Q: The target is a response regulator from a Caldilineaceae bacterium.

Its sequence is: MDVFMAVKQTETRQMSIRVLVVDDEEKLGRFVCMLLERMGYQASLCLSVDEAKRLLAQETWHLVISDIVLPGENGFDLIQWLKHHYPNIPVVAMTAHSTEAANHRIRKLGFVAVLHKPFSVDQFQRVVQQVGLPIEPLPINDTFF

The starting minibinder is: MDELKGYKLLLIIYVRGKEIEIWYNKKKDEFQVVVDGKITEMNDEEIFKYVSPVLDAYFKAKQ

Modelled complex:
């Protein structure tokens, strides 16, 4: 029985992929979270680098998506801090402005990808999928209703 | 007057024969929804309620 109760492996493998969105534009950040949830991820929004650092220390996270223009500290400060404390968490940059030189600098600083605003939902999906995160978690019964 | 002045397009989707556009104004942190070329008169909470099932349909079609 305990061996067949290992079917509960399917339920224990339903770990949520957790994504932190860092953006001082609360309504845009809410929209981004809605997209991530439809992709099967558990998303949280924070409005500042300081809040992001607190959340990152409290829980396990699998992706950070951060606007690089934030009041006070900016996303460049966050990426430096993340590479020191959590070097294995991929970070995607969001930016309204980008040149080839800016994109090169973004990659050199350790961001794994960039989302250029405005972005289509298709572009958002492609960028997040290219990070290589697992697909959405399965339902409790591992069936479609 | 151009009511979308200062807005940038975030999403165009086609759902059940309608073209739905979601626009965003960074300065105001405000959304606008355009359906078949006509701007809707919705507040932010109405927009999010409207957009939620539209996104559900979009992502279901992509599977």
């Amino acid at each position: 029985m305990d061996v067949f109760m290992a079917v509960k492996q399917t339920e224990t493998r339903q770990m949520s992929i957790r994504v932190l969105v860092v953006d001082d534009e609360e309504k845009l950040g809410r929209f981004v979270c809605m997209l991530l949830e439809r992709m099967g991820y558990q998303a949280s929004l924070c409005l500042s680098v300081d809040e992001a650092k607190r959340l990152l220390a409290q829980e396990t996270w699998h992706l950070v998506i951060s606007d690089i223009v934030l009041p006070g500290e900016n996303g460049f400060d966050l990426i430096q801090w993340l590479k020191h404390h959590y070097p294995n968490i991929p970070v995607v940059a969001m930016t309204a402005h980008s040149t080839e030189a800016a994109n090169h600098r973004i990659r050199k600083l350790g961001f794994v990808a960039v989302l250029h605003k405005p972005f289509s939902v298709d572009q958002f999906q492609r960028v997040v999928q290219q990070v290589g995160l697992p697909i959405e978690p399965l339902p409790i019964n591992d069936t479609f209703f | 007057m151009d009511e979308l002045k200062g807005y940038k397009l975030l999403l165009i989707i086609y759902v059940r024969g309608k073209e739905i556009e979601i626009w965003y104004n960074k300065k105001k942190d405000e959304f606008q929804v355009v359906v078949d070329g006509k701007i809707t008169e919705m507040n932010d909470e109405e927009i999010f309620k409207y957009v939620s099932p539209v996104l559900d349909a979009y992502f279901k079609a992509k599977q």

A: All the structures and binding effects discussed here are predicted by computation rather than measured in a laboratory.

Q: What happens with L10→M and Y24→I together in the binder?

A: L10, on the binder's first strand, touches target F31, and Y24, on the second, touches target L28. The pair is predicted to impair binding, so the starting design remains the parent. Both new residues meet target L28, and position 10 leaves target F31. Either change could be responsible.

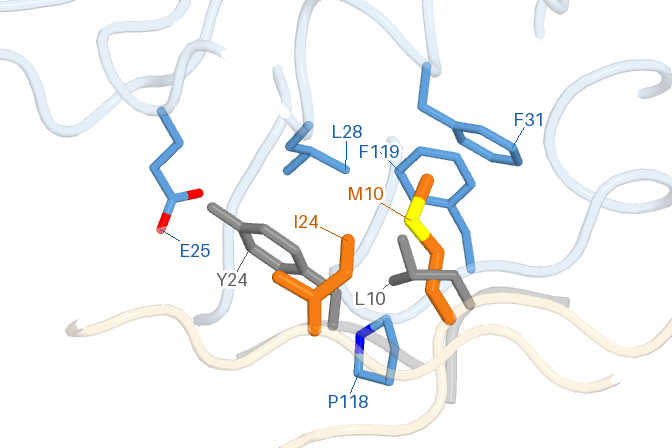
L10→M and Y24→I near target L28 and F31, with old side chains gray, new ones orange and target residues blue. In every panel, a dashed line is a polar contact in that particular model; the text follows the consensus of the predictions, so the two can differ.

Q: What about L10→M alone, replacing the leucine that rests on target F31?

A: This is predicted to improve binding, and the variant becomes the parent. M10 keeps target F31, reaches target F119 and forms a backbone hydrogen bond with target V121, although binder D29 loses one to target K27. Flexible methionine may fit this hydrophobic patch better. The result also points to Y24→I as the harmful half of the earlier pair.

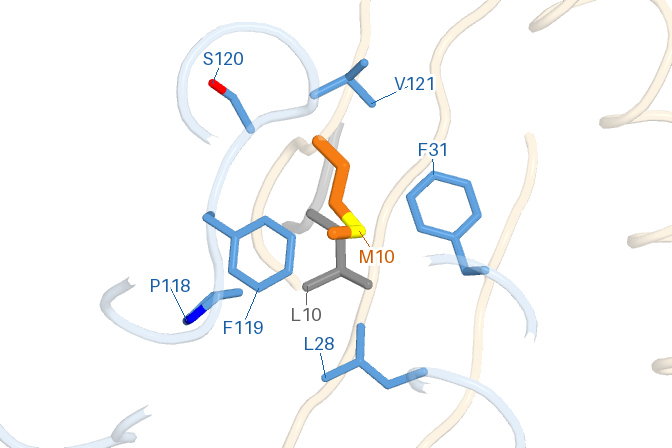
L10→M among target L28, F31, F119 and V121.

Q: How does Y58→W fare?

A: Y58, on the binder's helix, lies against target V121 and hydrogen-bonds to target D122. Tryptophan is predicted to impair binding severely. It touches target V121, D122 and Q125 without that hydrogen bond, and the first strand's contacts shift, with the backbone bond of binder M10 moving from target V121 to F119. In this parent, the larger ring may disturb how the binder sits.

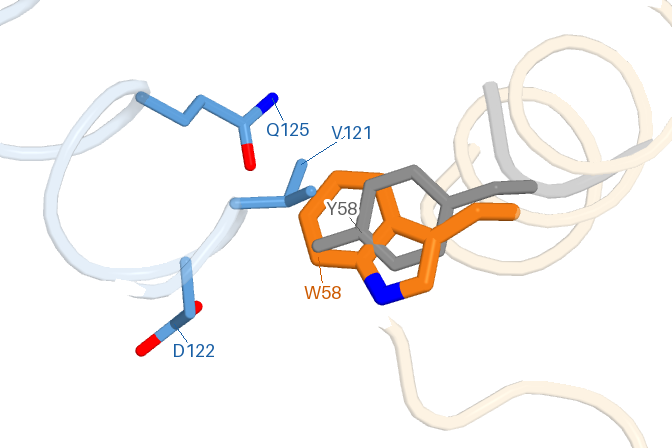
Y58→W beside target V121, D122 and Q125.

Q: And F48→W with S52→K?

A: Both are on the helix, where F48 contacts target K27, R30, F31 and M34, and S52 hydrogen-bonds to target R38. Together they are predicted to impair binding greatly. The binder cannot be placed reliably on the target, so there are no new contacts to interpret or to divide the blame.

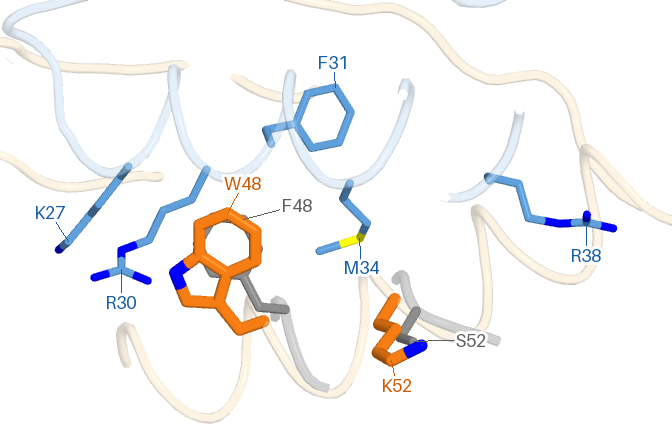
F48→W and S52→K with target K27, R30, F31, M34 and R38.

Q: What does S52→K do alone, in place of the serine bonded to target R38?

A: It too is predicted to impair binding sharply, and the parent stays. K52 lies against target M34 and R38 without the hydrogen bonds, and binder L55 loses touch with target F31. This particular parent may depend on those bonds, or cope poorly with a positive charge beside the arginine.

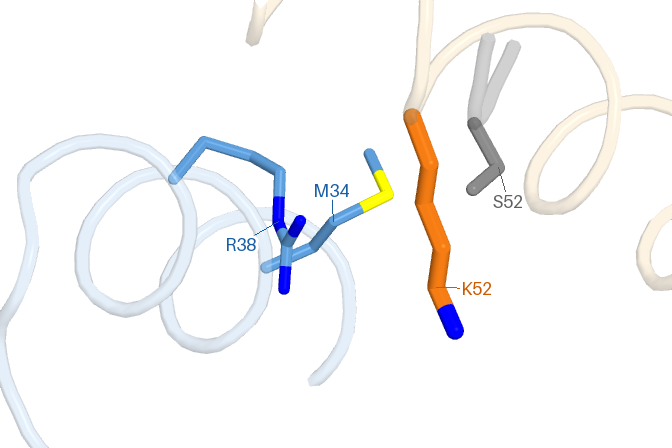
S52→K next to target M34 and R38.

Q: Suppose the changes are E30→Y and D56→E.

A: E30, on the third strand, only grazes target K27, while D56, on the helix, forms a salt bridge with target R38. This variant is predicted to improve binding, and both changes join M10 in the parent. Y30 has no lasting contact with the target, and E56 leans on target R38 without the bridge. Binder M10 trades target F119 and V121 for K27 and L28, and binder L9 replaces K8 against target P118. The gain may be indirect, and this variant alone cannot credit either change.

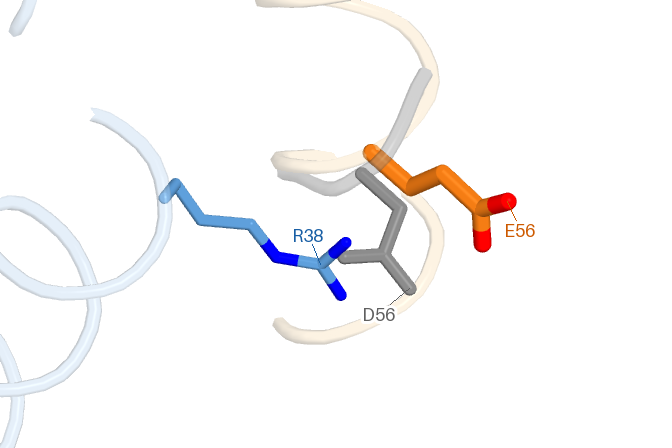
D56→E beside target R38.

Q: What comes of F48→L and Y58→L?

A: In this parent, F48 sits against target R30, F31 and M34. Y58 touches target V121 and D122 and hydrogen-bonds to target D122 and Q125. The leucines are predicted to impair binding and are dropped. L48 merely brushes target M34, L58 keeps only target V121, and binder S52 loses a hydrogen bond to target R38, though binder K62 gains target Q125. Leucine probably lacks the reach of the rings, but the separate costs are unknown.

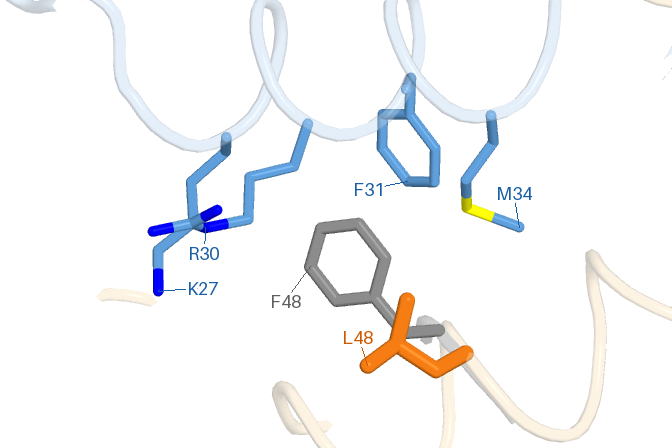
F48→L facing target K27, R30, F31 and M34.

Q: How does the current parent respond to S52→K?

A: S52 still hydrogen-bonds to target R38, yet this time predicted binding is about unchanged. The lysine gives up those bonds and only skims target M34. They seem dispensable in this background, so the earlier penalty was no general rule about lysine here. The parent keeps serine.

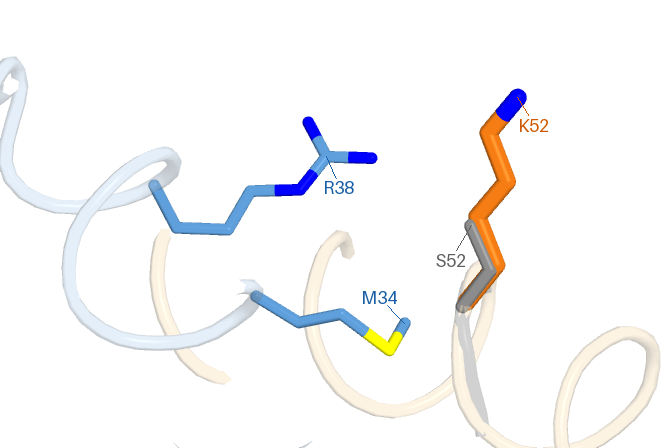
S52→K with target M34 and R38.

Q: What about M10→F and I12→L, both on the first strand?

A: M10 contacts target K27, L28 and F31. I12 touches target S120 and forms backbone hydrogen bonds with target F119 and V121. The combination is predicted to impair binding heavily. The new residues keep all those partners, and only the contact of binder I22 with target F31 disappears, which hardly explains so large an effect. A rigid ring may crowd the patch, or leucine may support the strand less well than isoleucine.

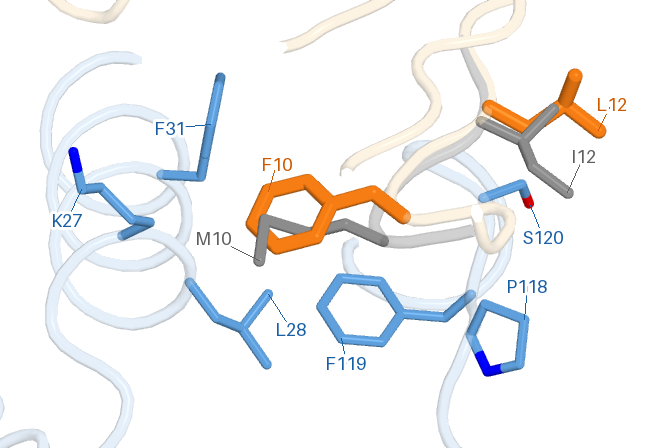
M10→F and I12→L near target K27, L28, F31, F119 and S120.

Q: And S52→K combined with E56→D?

A: Both parent residues engage target R38, the serine through hydrogen bonds and the glutamate by resting against it. Binding is predicted to stay much the same. K52 meets target M34, D56 forms a salt bridge with target R38, and binder L55 also reaches that arginine. This variant differs from the strongly impaired S52→K variant only in having Y30, which suggests that position 30 affects how well lysine is tolerated.

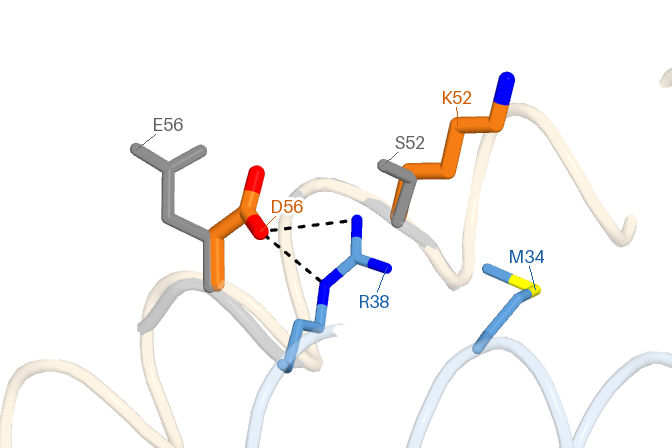
S52→K and E56→D alongside target M34 and R38.

Q: What if E56→D is the only change, replacing the glutamate that touches target R38?

A: No real difference in binding is predicted, so E56 stays. The salt bridge returns, and binder L55 again touches target R38. Since reversing this half of the earlier pair costs little, E30→Y probably supplied that gain, although no direct contact shows how.

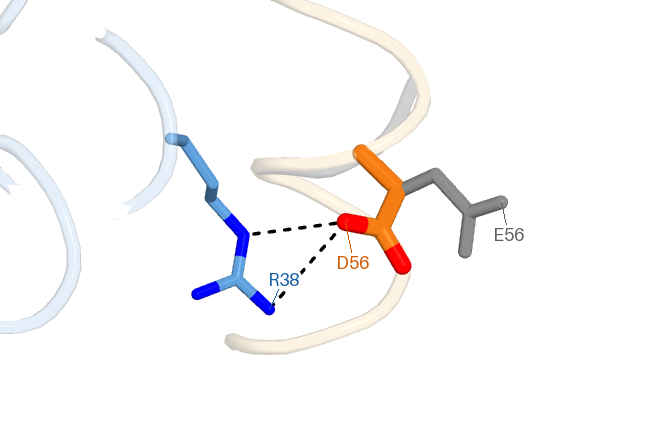
E56→D next to target R38.

Q: What does K62→N do?

A: K62, near the end of the helix, makes a salt bridge with target D122. Asparagine leaves predicted binding essentially level. It has no persistent contact with the target, so the bridge seems to contribute little, as is common for charge pairs exposed to water.

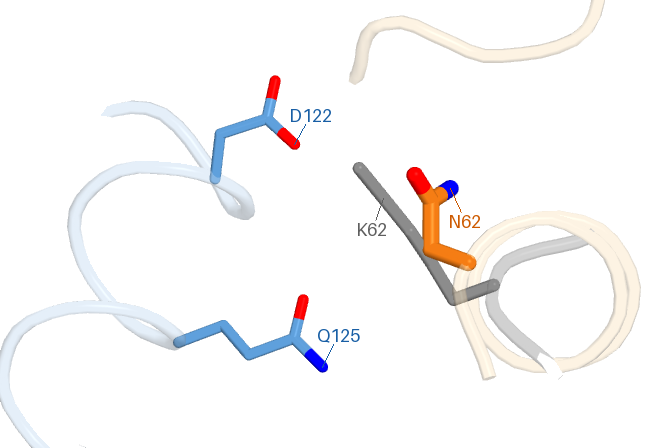
K62→N near target D122 and Q125.

Q: How about Y14→I?

A: Y14, on the first strand, rests on target S120. The change is predicted to be neutral for binding. I14 leaves that serine and makes only a glancing contact with target D122, suggesting that the ring adds little here.

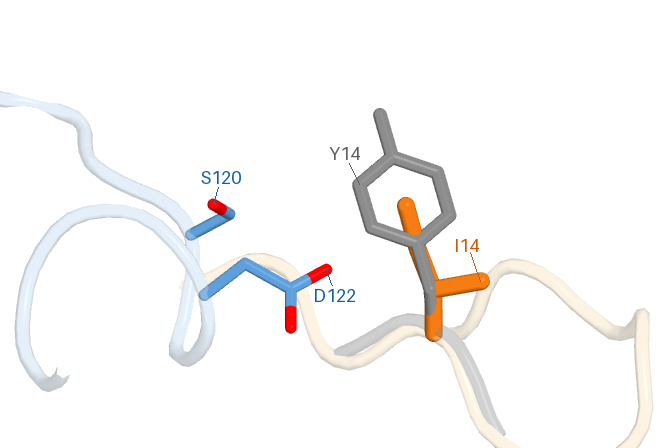
Y14→I with target S120 and D122.

Q: And E56→S, at the glutamate lying against target R38?

A: Predicted binding again holds steady, and the parent is retained. S56 hydrogen-bonds to target R38. Glutamate, aspartate and serine each find a way to meet this arginine, so a negative charge appears unnecessary at position 56.

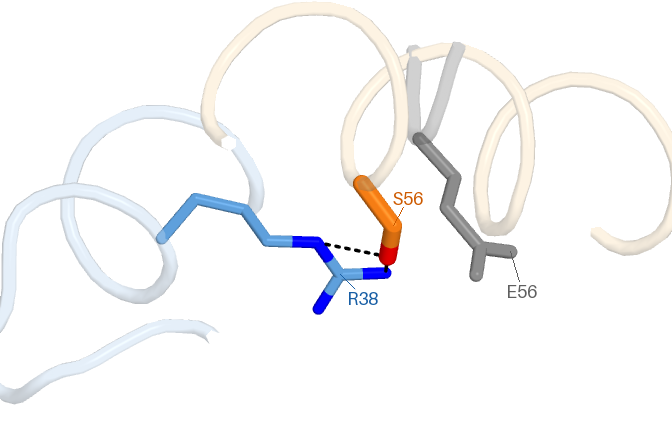
E56→S beside target R38.

Q: What follows from Y24→E?

A: In this parent, Y24 lies along target K27. Glutamate is predicted to impair binding. Despite its opposite charge, it scarcely reaches that lysine. The salt bridges from binder D29 to target K27 and from binder D44 to target R30 vanish, as does the contact between binder F31 and target F31, while binder K28 gains a backbone hydrogen bond to target K27. Taken with the isoleucine result, this suggests that the tyrosine ring helps organize this side of the interface.

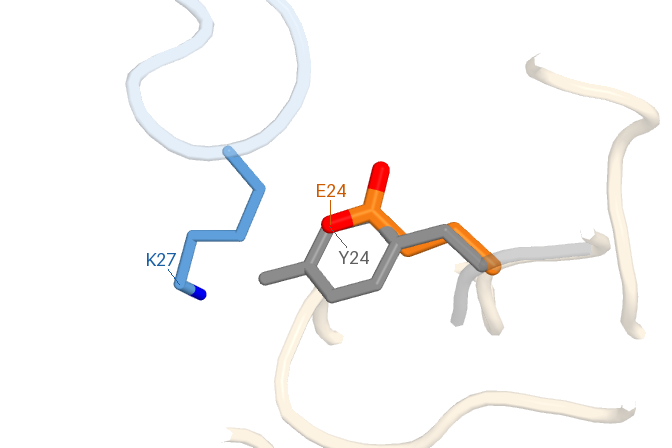
Y24→E near target K27.

Q: What about F31→E in the binder?

A: This third-strand phenylalanine contacts target K27 and the target's own F31. Replacing it is predicted to impair binding drastically. No dependable bound arrangement emerges, so the new contacts are unknown. A likely reason is that a charged group is costly to bury where an aromatic ring met a hydrophobic surface.

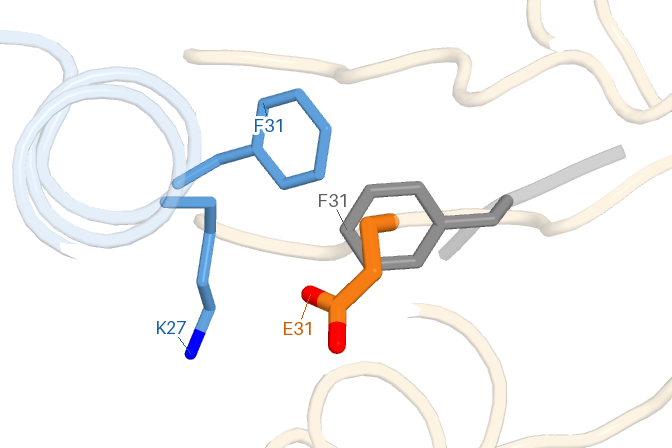
Binder F31→E with target K27 and F31.

Q: How do E21→Q and S52→K fare together?

A: E21, on the second strand, has no stable contact with the target, and S52 hydrogen-bonds to target R38. The variant is predicted to bind about as well as the parent and is not adopted. Q21 also stays clear of the target, and K52 just brushes target M34. This fits the parent's tolerance of lysine alone.

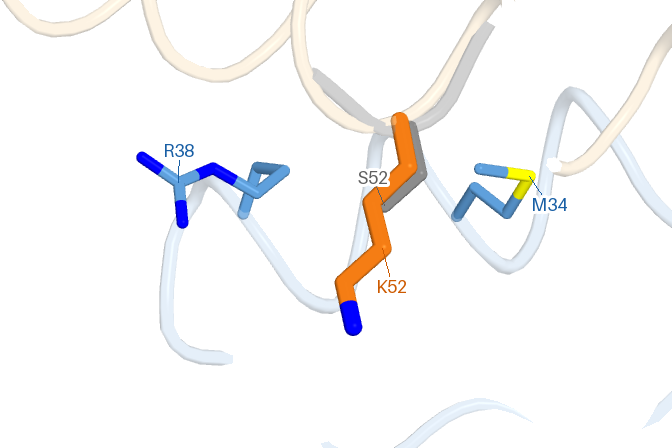
S52→K alongside target M34 and R38.

Q: And E56→D with Y58→W?

A: E56 touches target R38, while Y58 covers target V121 and D122 and hydrogen-bonds to target D122 and Q125. The prediction is for little change in binding, so the parent stands. D56 bridges to target R38, which binder L55 also meets, and binder F59 loses target L35 and M39. W58 touches target V121, D122 and Q125, and this time keeps a hydrogen bond to that aspartate, which may help. Only Y30 separates this variant from the severely impaired Y58→W variant, again suggesting that it makes the binder more forgiving.

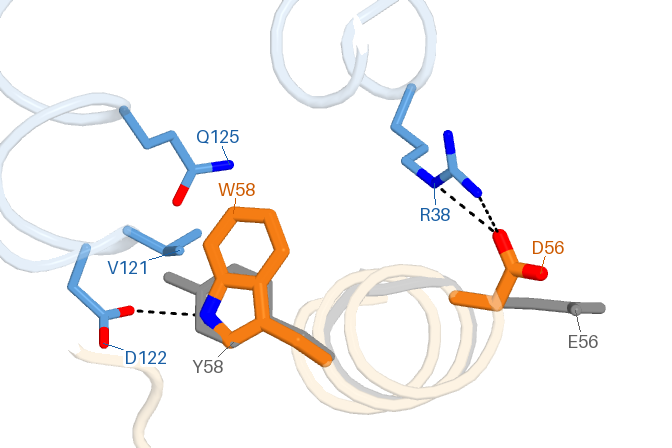
Y58→W and E56→D among target R38, V121, D122 and Q125.

Q: Which design is best overall?

A: It is the one carrying L10→M, E30→Y and D56→E. Together these are predicted to improve binding greatly over the start, and the interface is modelled with confidence.

Its sequence is: MDELKGYKLMLIIYVRGKEIEIWYNKKKDYFQVVVDGKITEMNDEEIFKYVSPVLEAYFKAKQ

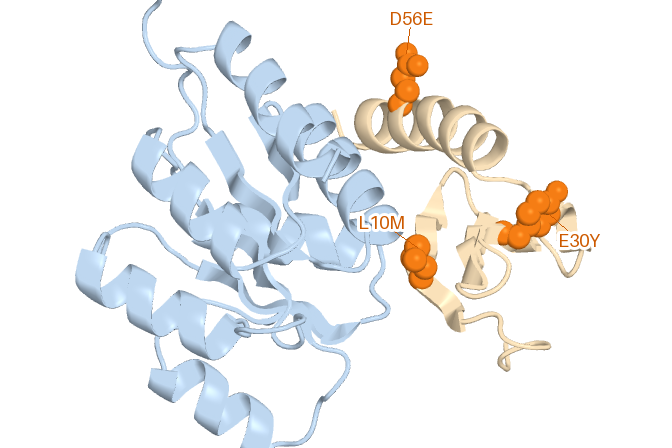
The final complex, with the target pale blue, the binder pale orange and side chains that differ from the start as orange spheres.

Q: What does this target want from a binder?

A: The predictions favor hydrophobic cover over the target helix around F31, M34 and L35, supplied by binder M10, L11, I22, F31, I47, F48, V51, L55 and F59. Beside it, the backbone of binder I12 pairs with target F119 and V121.

In the binder, they favor flexible methionine at 10 and aromatic rings at 24 and 31. Phenylalanine at 48 and a hydrogen-bonding aromatic at 58 are preferred to a pair of leucines. Tyrosine at 30 appears to help indirectly. With it present, there is latitude at 14 and 62, and among polar residues at 52 and 56, which face target R38.

The predictions argue against glutamate at binder 24 or 31, isoleucine at 24, and F10 combined with L12. They also disfavor K52, alone or with W48, and W58 while position 30 is still glutamate, so a change tolerated in one parent cannot be assumed safe in another.